Side-chain substitutions in a minibinder against a DUF2384 protein

The target was a DUF2384 domain-containing protein from Pseudomonadota.

Target sequence: MPDSEHARAKETLLSKLGQMIEDGCGVRDDSELAGWLDTWLAEPLPELNGATPAQLLLAEGGQQQVEGLLERMRGGLPG

Starting minibinder: SREELKKRHKRYIKELVKEIIALAKDASKEEREEVYKELEEIVKEIEKYLDKVGEEPNLKDALKLLRANFRLEMLKIVMIRRKKQ

Computed backbone of the complex, before any changes:
């Protein structure tokens, strides 16, 4: 089912985001992360020519590409 | 330590800003001015939320910091694409 694959992909992204925040900022609070992630996934990005990360997730190999985009949020933070 | 974390992140900002400025060298005066203005805004956001998170860690400021980091990385990608046109 597409919903279960989507849910699994979101769980992976959420775990990565949560770990990134804990490692870099010293805070762990999962209460708002899922909503924030949903908001970011729905944003059209110029680097994707106006497509969203959510749309990219539907493509083959798209999860790894979205993980790479999310990793850029780390910037100069450790991890 | 917080000071080491800030030093590391400021170094990352300086290197990435340097790369973006280099990518903008061949751009028109108008494009360079737009890039410099956006860089200034992004760097201000990163420094603001890096300081806030360092003083009092919290999810809201952390997410704003991550988003500002992302914005800087995306600016580099946009500049690479403009140069390839």
């Amino acid at each position: 089912m597409p919903d279960s694959e989507h849910a699994r992909a979101k769980e992976t992204l959420l775990s990565k985001l949560g770990q990134m925040i804990e490692d870099g900022c010293g805070v762990r609070d999962d209460s708002e992360l899922a909503g924030w992630l949903d908001t970011w996934l729905a944003e059209p990005l110029p680097e994707l020519n106006g497509a969203t990360p959510a749309q990219l997730l539907l493509a083959e190999g798209g999860q790894q590409q979205v993980e790479g985009l999310l990793e850029r949020m780390r910037g100069g933070l450790p991890g | 330590s917080r000071e080491e974390l800030k030093k590391r992140h400021k170094r990352y900002i300086k290197e990435l800003v340097k790369e973006i400025i280099a990518l903008a060298k061949d751009a028109s005066k108008e494009e360079r001015e737009e890039v410099y203005k956006e860089l200034e805004e992004i760097v201000k956001e990163i420094e603001k939320y890096l300081d806030k998170v360092g003083e009092e860690p919290n999810l809201k400021d952390a997410l704003k910091l991550l988003r500002a980091n992302f914005r800087l990385e995306m600016l580099k990608i946009v500049m690479i694409r403009r140069k390839k046109q």

All structures and binding effects here were computed, and would need experiments to confirm them.

The first trial put aspartate in place of binder Asn69, and was predicted to give a far poorer binder than the current lead, then the starting design. Asn69, on helix 3, had hydrogen-bonded to the backbone of target Met73 and Arg74, whereas the variant found no reliable pose. Aspartate lacks the amide's hydrogen-bond donor, which probably mattered here.

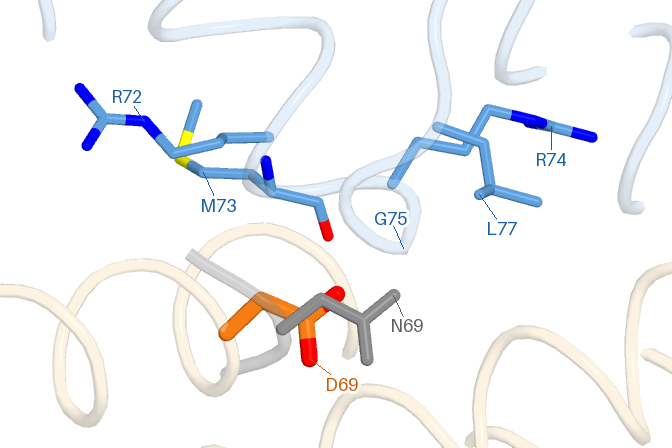
Aspartate in place of Asn69 near target Met73 and Arg74, with the old side chain gray, the new one orange and target residues blue. The close-ups each come from a single predicted structure, whose polar contacts are dashed; the discussion ignores those that don't recur across predictions.

With glycine in place of the binder's loop residue Pro57 and valine in place of Leu63, predicted affinity fell sharply. Leu63 had packed against target Ile21, Leu33 and Trp36, but the shorter valine reached only Trp36. That suggested an underfilled hydrophobic patch, although glycine may also have loosened the loop.

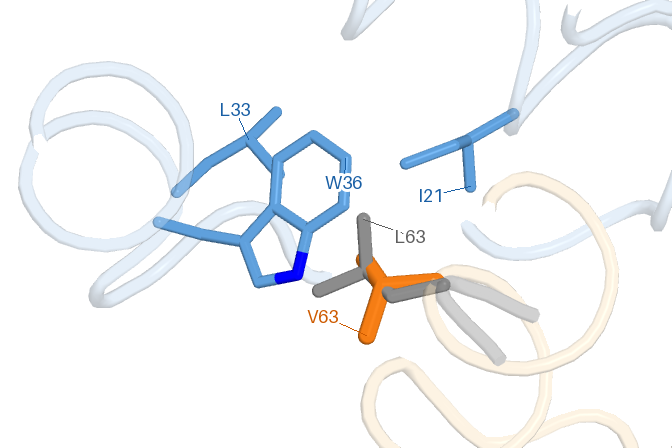
Valine in place of Leu63, with target Ile21, Leu33 and Trp36.

The variant with alanine in place of Leu5 and proline in place of Arg8 probably bound much worse. Both original helix 1 residues had rested on target Pro78. Ala5 made a backbone hydrogen bond to target Gly79 instead, while Pro8 had no lasting contact and may have distorted the helix.

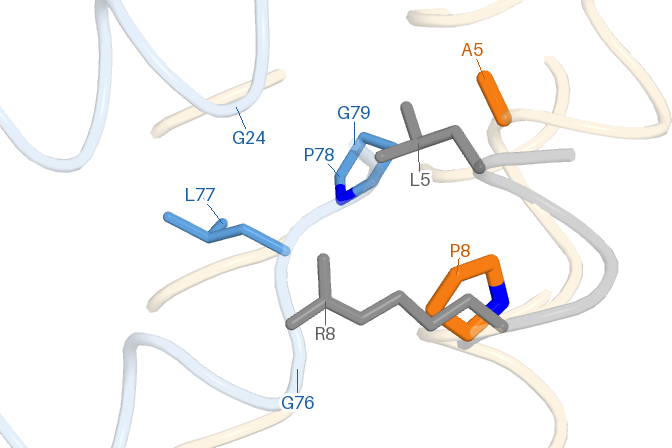
Alanine in place of Leu5 and proline in place of Arg8, near target Pro78 and Gly79.

Modeling suggested that glutamine in place of binder Glu73 loosened binding. Glutamine still packed against target Arg72 but lost the salt bridge to it. Since the two side chains are similar in shape, the missing charge was the likely cause.

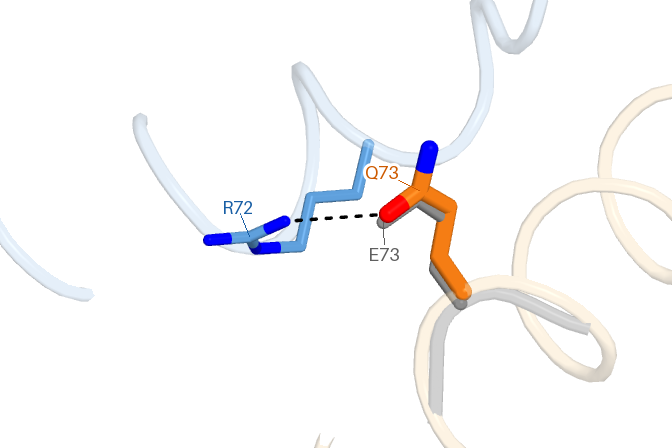
Glutamine in place of Glu73, beside target Arg72.

Threonine in place of binder Tyr12, with leucine in place of Asn69, was predicted to be highly unfavorable. Tyr12 had covered target Gly75 and Gly76, while threonine only grazed Gly75. Leu69 packed against target Met73, Gly76 and Leu77 but could not make asparagine's hydrogen bonds. Either loss could have been responsible.

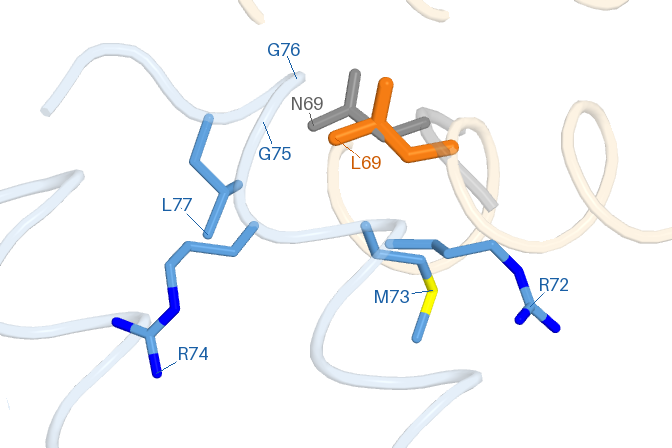
Leucine in place of Asn69, with target Met73, Arg74, Gly76 and Leu77.

As for threonine in place of binder Val78, it was expected to bind about as well as the current lead, and was not kept. Valine had brushed target Pro46 and threonine brushed Glu47, so this similarly sized swap apparently had little to disturb.

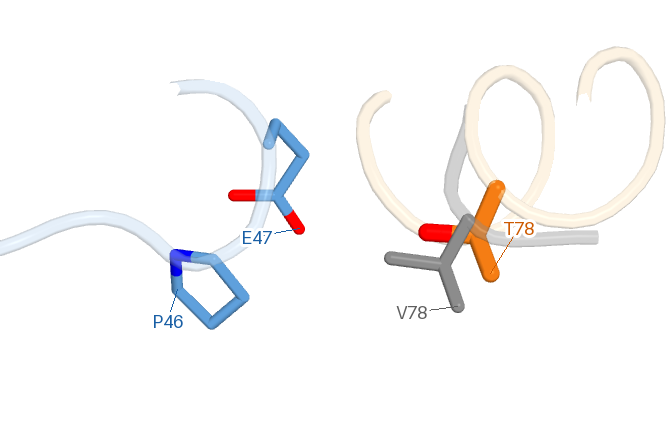
Threonine in place of Val78, near target Pro46 and Glu47.

Aspartate in place of Tyr12 and arginine in place of Asn58 were predicted to leave the binder far poorer. Binder position 58 hardly met target Val27 either way, but Asp12 lost the contact with the target's glycines, and binder Asn69 lost its hydrogen bond to target Arg74. Removing the aromatic ring was a plausible, though not isolated, cause.

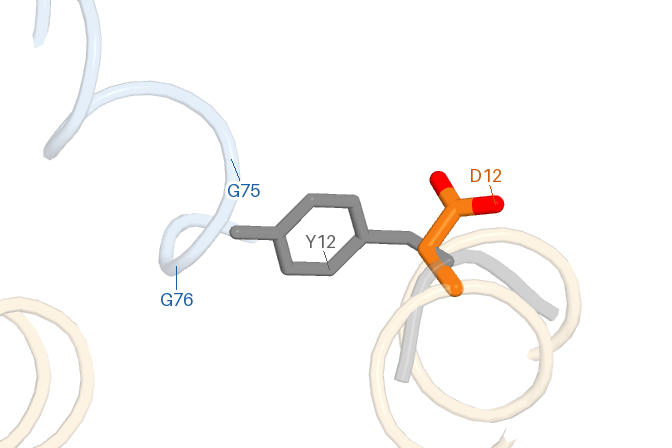
Aspartate in place of Tyr12, near target Gly75 and Gly76.

Computed affinity dropped steeply with asparagine in place of binder Leu5 and arginine in place of Glu73. No convincing pose emerged. One substitution put a polar group where leucine had met target Pro78, and the other set a positive charge against target Arg72, so both were suspect.

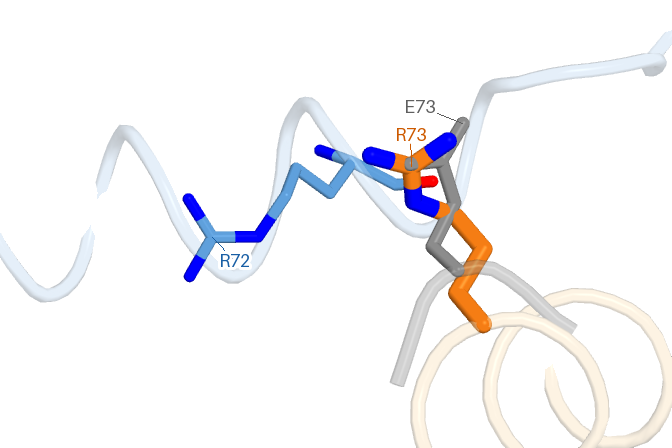
Arginine in place of Glu73, with target Arg72.

The variant with glutamine in place of binder Leu63 probably bound far worse. It could not be docked with confidence. A polar amide presumably sat poorly among target Ile21, Leu33 and Trp36. Together with the valine variant, this suggested a need for both hydrophobicity and reach.

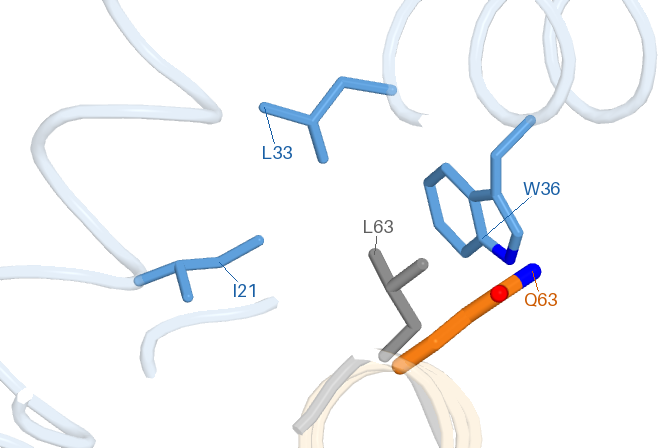
Glutamine in place of Leu63, laid onto the earlier design's pose beside target Ile21, Leu33 and Trp36.

The modeling indicated that leucine in place of binder His9, with threonine in place of Tyr12, greatly loosened binding. Again no dependable pose appeared. His9 had hydrogen-bonded to the backbone of target Gly76 and Leu77, which leucine's side chain cannot do, and the neighboring tyrosine ring was removed at the same time.

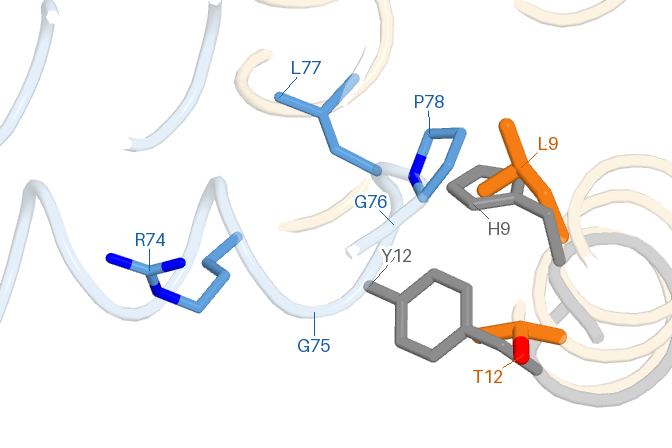
Leucine in place of His9 and threonine in place of Tyr12, by target Gly75, Gly76 and Leu77.

Tyrosine in place of binder Leu65 was computed to be very unfavorable. Leucine had packed against target Leu77, and the variant had no trustworthy pose. Tyrosine's hydroxyl or ring geometry may have fitted badly, but the contacts did not settle this.

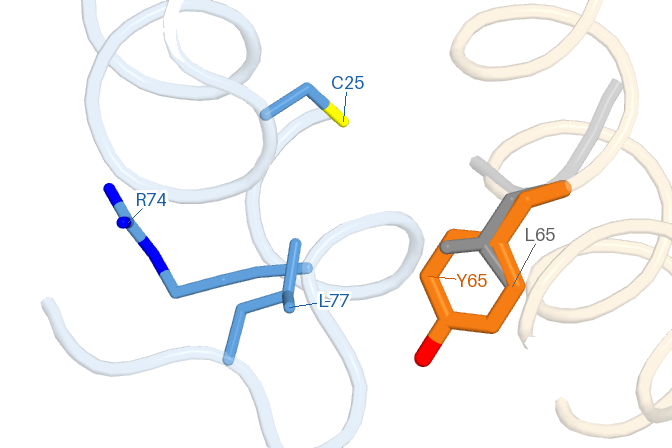
Tyrosine in place of Leu65, near target Cys25 and Leu77.

For asparagine in place of binder Ala62, the prediction was much looser binding. Alanine had sat against target Cys25, and the variant yielded no clear pose. Burying an amide at this nonpolar contact was probably costly.

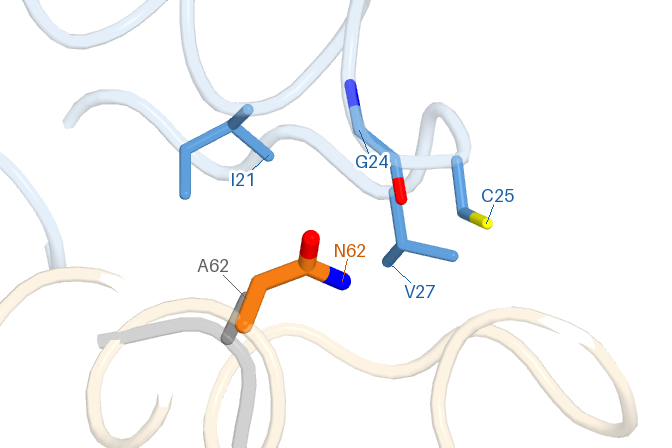
Asparagine in place of Ala62, near target Ile21, Gly24 and Cys25.

Serine in place of Leu5, this time with no other substitution, was predicted to make a far poorer binder. Serine still touched target Pro78, so the contacts did not explain the size of the drop. All three replacements tried here lacked leucine's nonpolar bulk, which may have mattered.

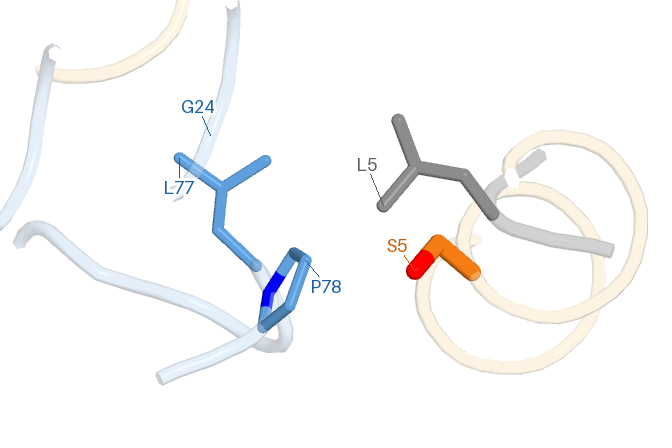
Serine in place of Leu5, beside target Leu77 and Pro78.

Predicted affinity increased with histidine in place of binder Arg67, and this variant became the current lead. Histidine kept the packing on target Trp36 and replaced a salt bridge to target Glu43 with a hydrogen bond, while binder Asn69 lost its bond to target Arg74. The contacts offered no obvious reason for the gain, though a compact ring may have suited Trp36 better than a flexible chain.

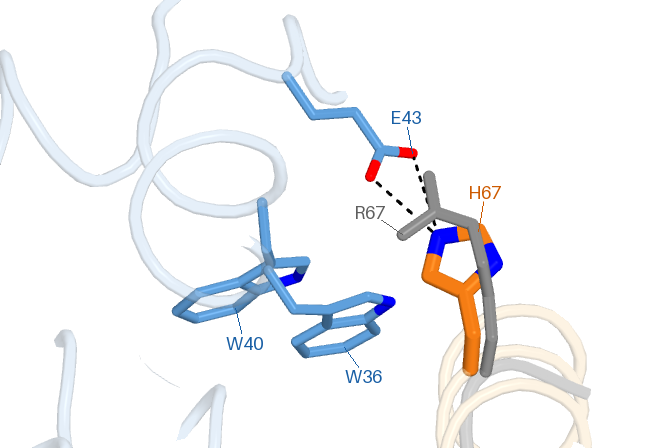
Histidine in place of Arg67, with target Trp36 and Glu43.

The variant with arginine in place of binder Ile46 and glutamine in place of Leu59 probably bound far worse than the current lead. Position 46, on helix 2, made no sustained target contact either way. Gln59 kept target Ile21, gained Leu33 and hydrogen-bonded to the Asp29 backbone, but lost Val27, Asp30 and Glu32. Reduced packing may have been to blame, or Arg46 may have unsettled the binder's fold.

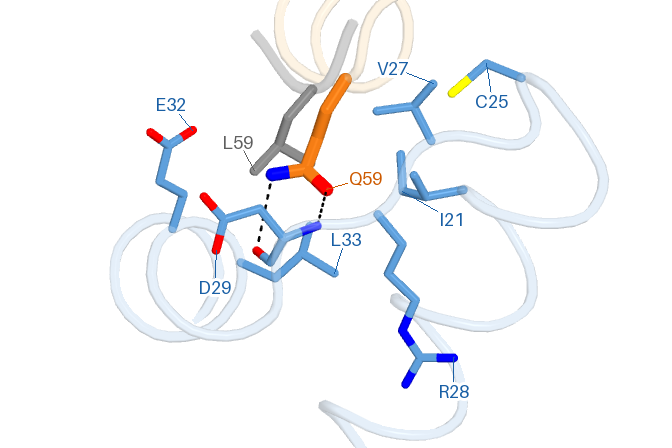
Glutamine in place of Leu59, with target Ile21, Val27, Asp29, Glu32 and Leu33.

The modeled complex suggested that tryptophan in place of binder Tyr12, with glutamine in place of Arg81, tightened binding, and both substitutions joined the current lead. Trp12 lay on target Gly75 and Gly76, where the absence of side chains could welcome a broad ring. Gln81 kept the packing and backbone hydrogen bond to target Glu47 but gave up a salt bridge. Binder His9 also gained a bond to the target's Leu77 backbone. Neither substitution was tested alone.

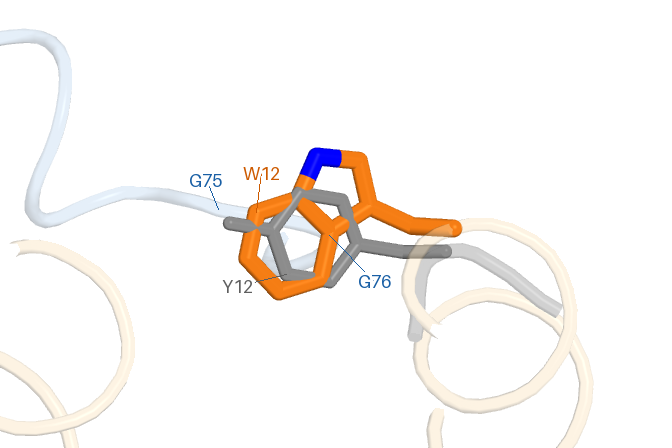
Tryptophan in place of Tyr12, with target Gly75 and Gly76.

Tryptophan in place of binder Leu65, with arginine in place of Val78, was predicted to be favorable, and both were carried forward. Trp65 kept target Leu77 and also reached Gly24 and Cys25, so size alone was unlikely to explain the earlier tyrosine result. Arg78 added a salt bridge to target Glu47, and binder His9 moved its backbone hydrogen bonding to target Gly75. The gain could have come from the wider packing, the charge pair or both.

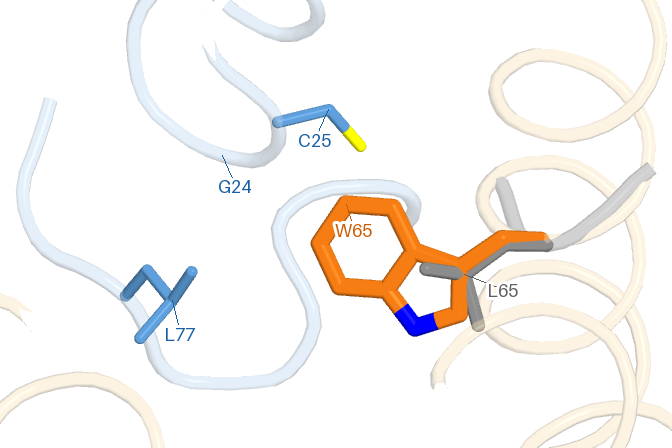
Tryptophan in place of Leu65, with target Gly24, Cys25 and Leu77.

As for leucine in place of binder Ala62, it was expected to bind much like the current lead, and was not adopted. It exchanged target Cys25 for Ile21 and Gly24, while several other binder contacts lapsed, including Val53 with target Cys25. Gains and losses seemed to cancel, suggesting that asparagine's problem here had been polarity more than size.

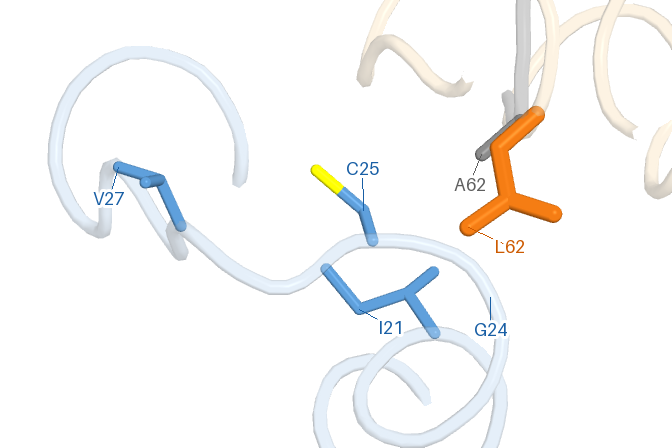
Leucine in place of Ala62, with target Ile21, Gly24 and Cys25.

The best design overall therefore carried Trp12, Trp65, His67, Arg78 and Gln81, and was predicted to bind far better than the starting minibinder.

Final sequence: SREELKKRHKRWIKELVKEIIALAKDASKEEREEVYKELEEIVKEIEKYLDKVGEEPNLKDALKWLHANFRLEMLKIRMIQRKKQ

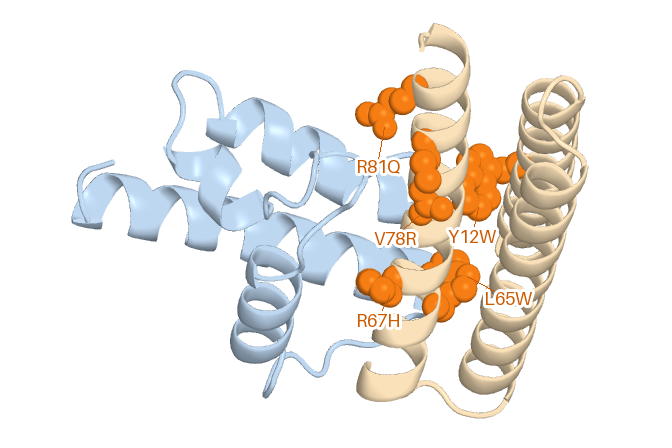
The final complex, with the target pale blue, the binder pale orange and side chains that differ from the start as orange spheres.

Overall, the predictions favored a hydrophobic face on binder helix 3, with Leu63 against target Ile21, Leu33 and Trp36, alanine or leucine at 62, and Leu59 nearby. Binder Leu66 and Phe70 completed that face around target Met73 but were never varied. Along the target's Met73 to Pro78 stretch, they favored binder Leu5 and side chains able to hydrogen-bond to backbone, Asn69 and probably His9. Tryptophans at binder positions 12 and 65 appeared to suit the target's glycines, though each arrived with a second substitution.

Around the charged target residues, the predictions favored binder Glu73 opposite Arg72, His67 between Trp36 and Glu43, and possibly Arg78 with Gln81 near Glu47. They argued against polar residues at binder positions 5, 62 and 63, tyrosine at 65, aspartate at 69, loss of the negative charge at 73 and, less certainly, small side chains at 12.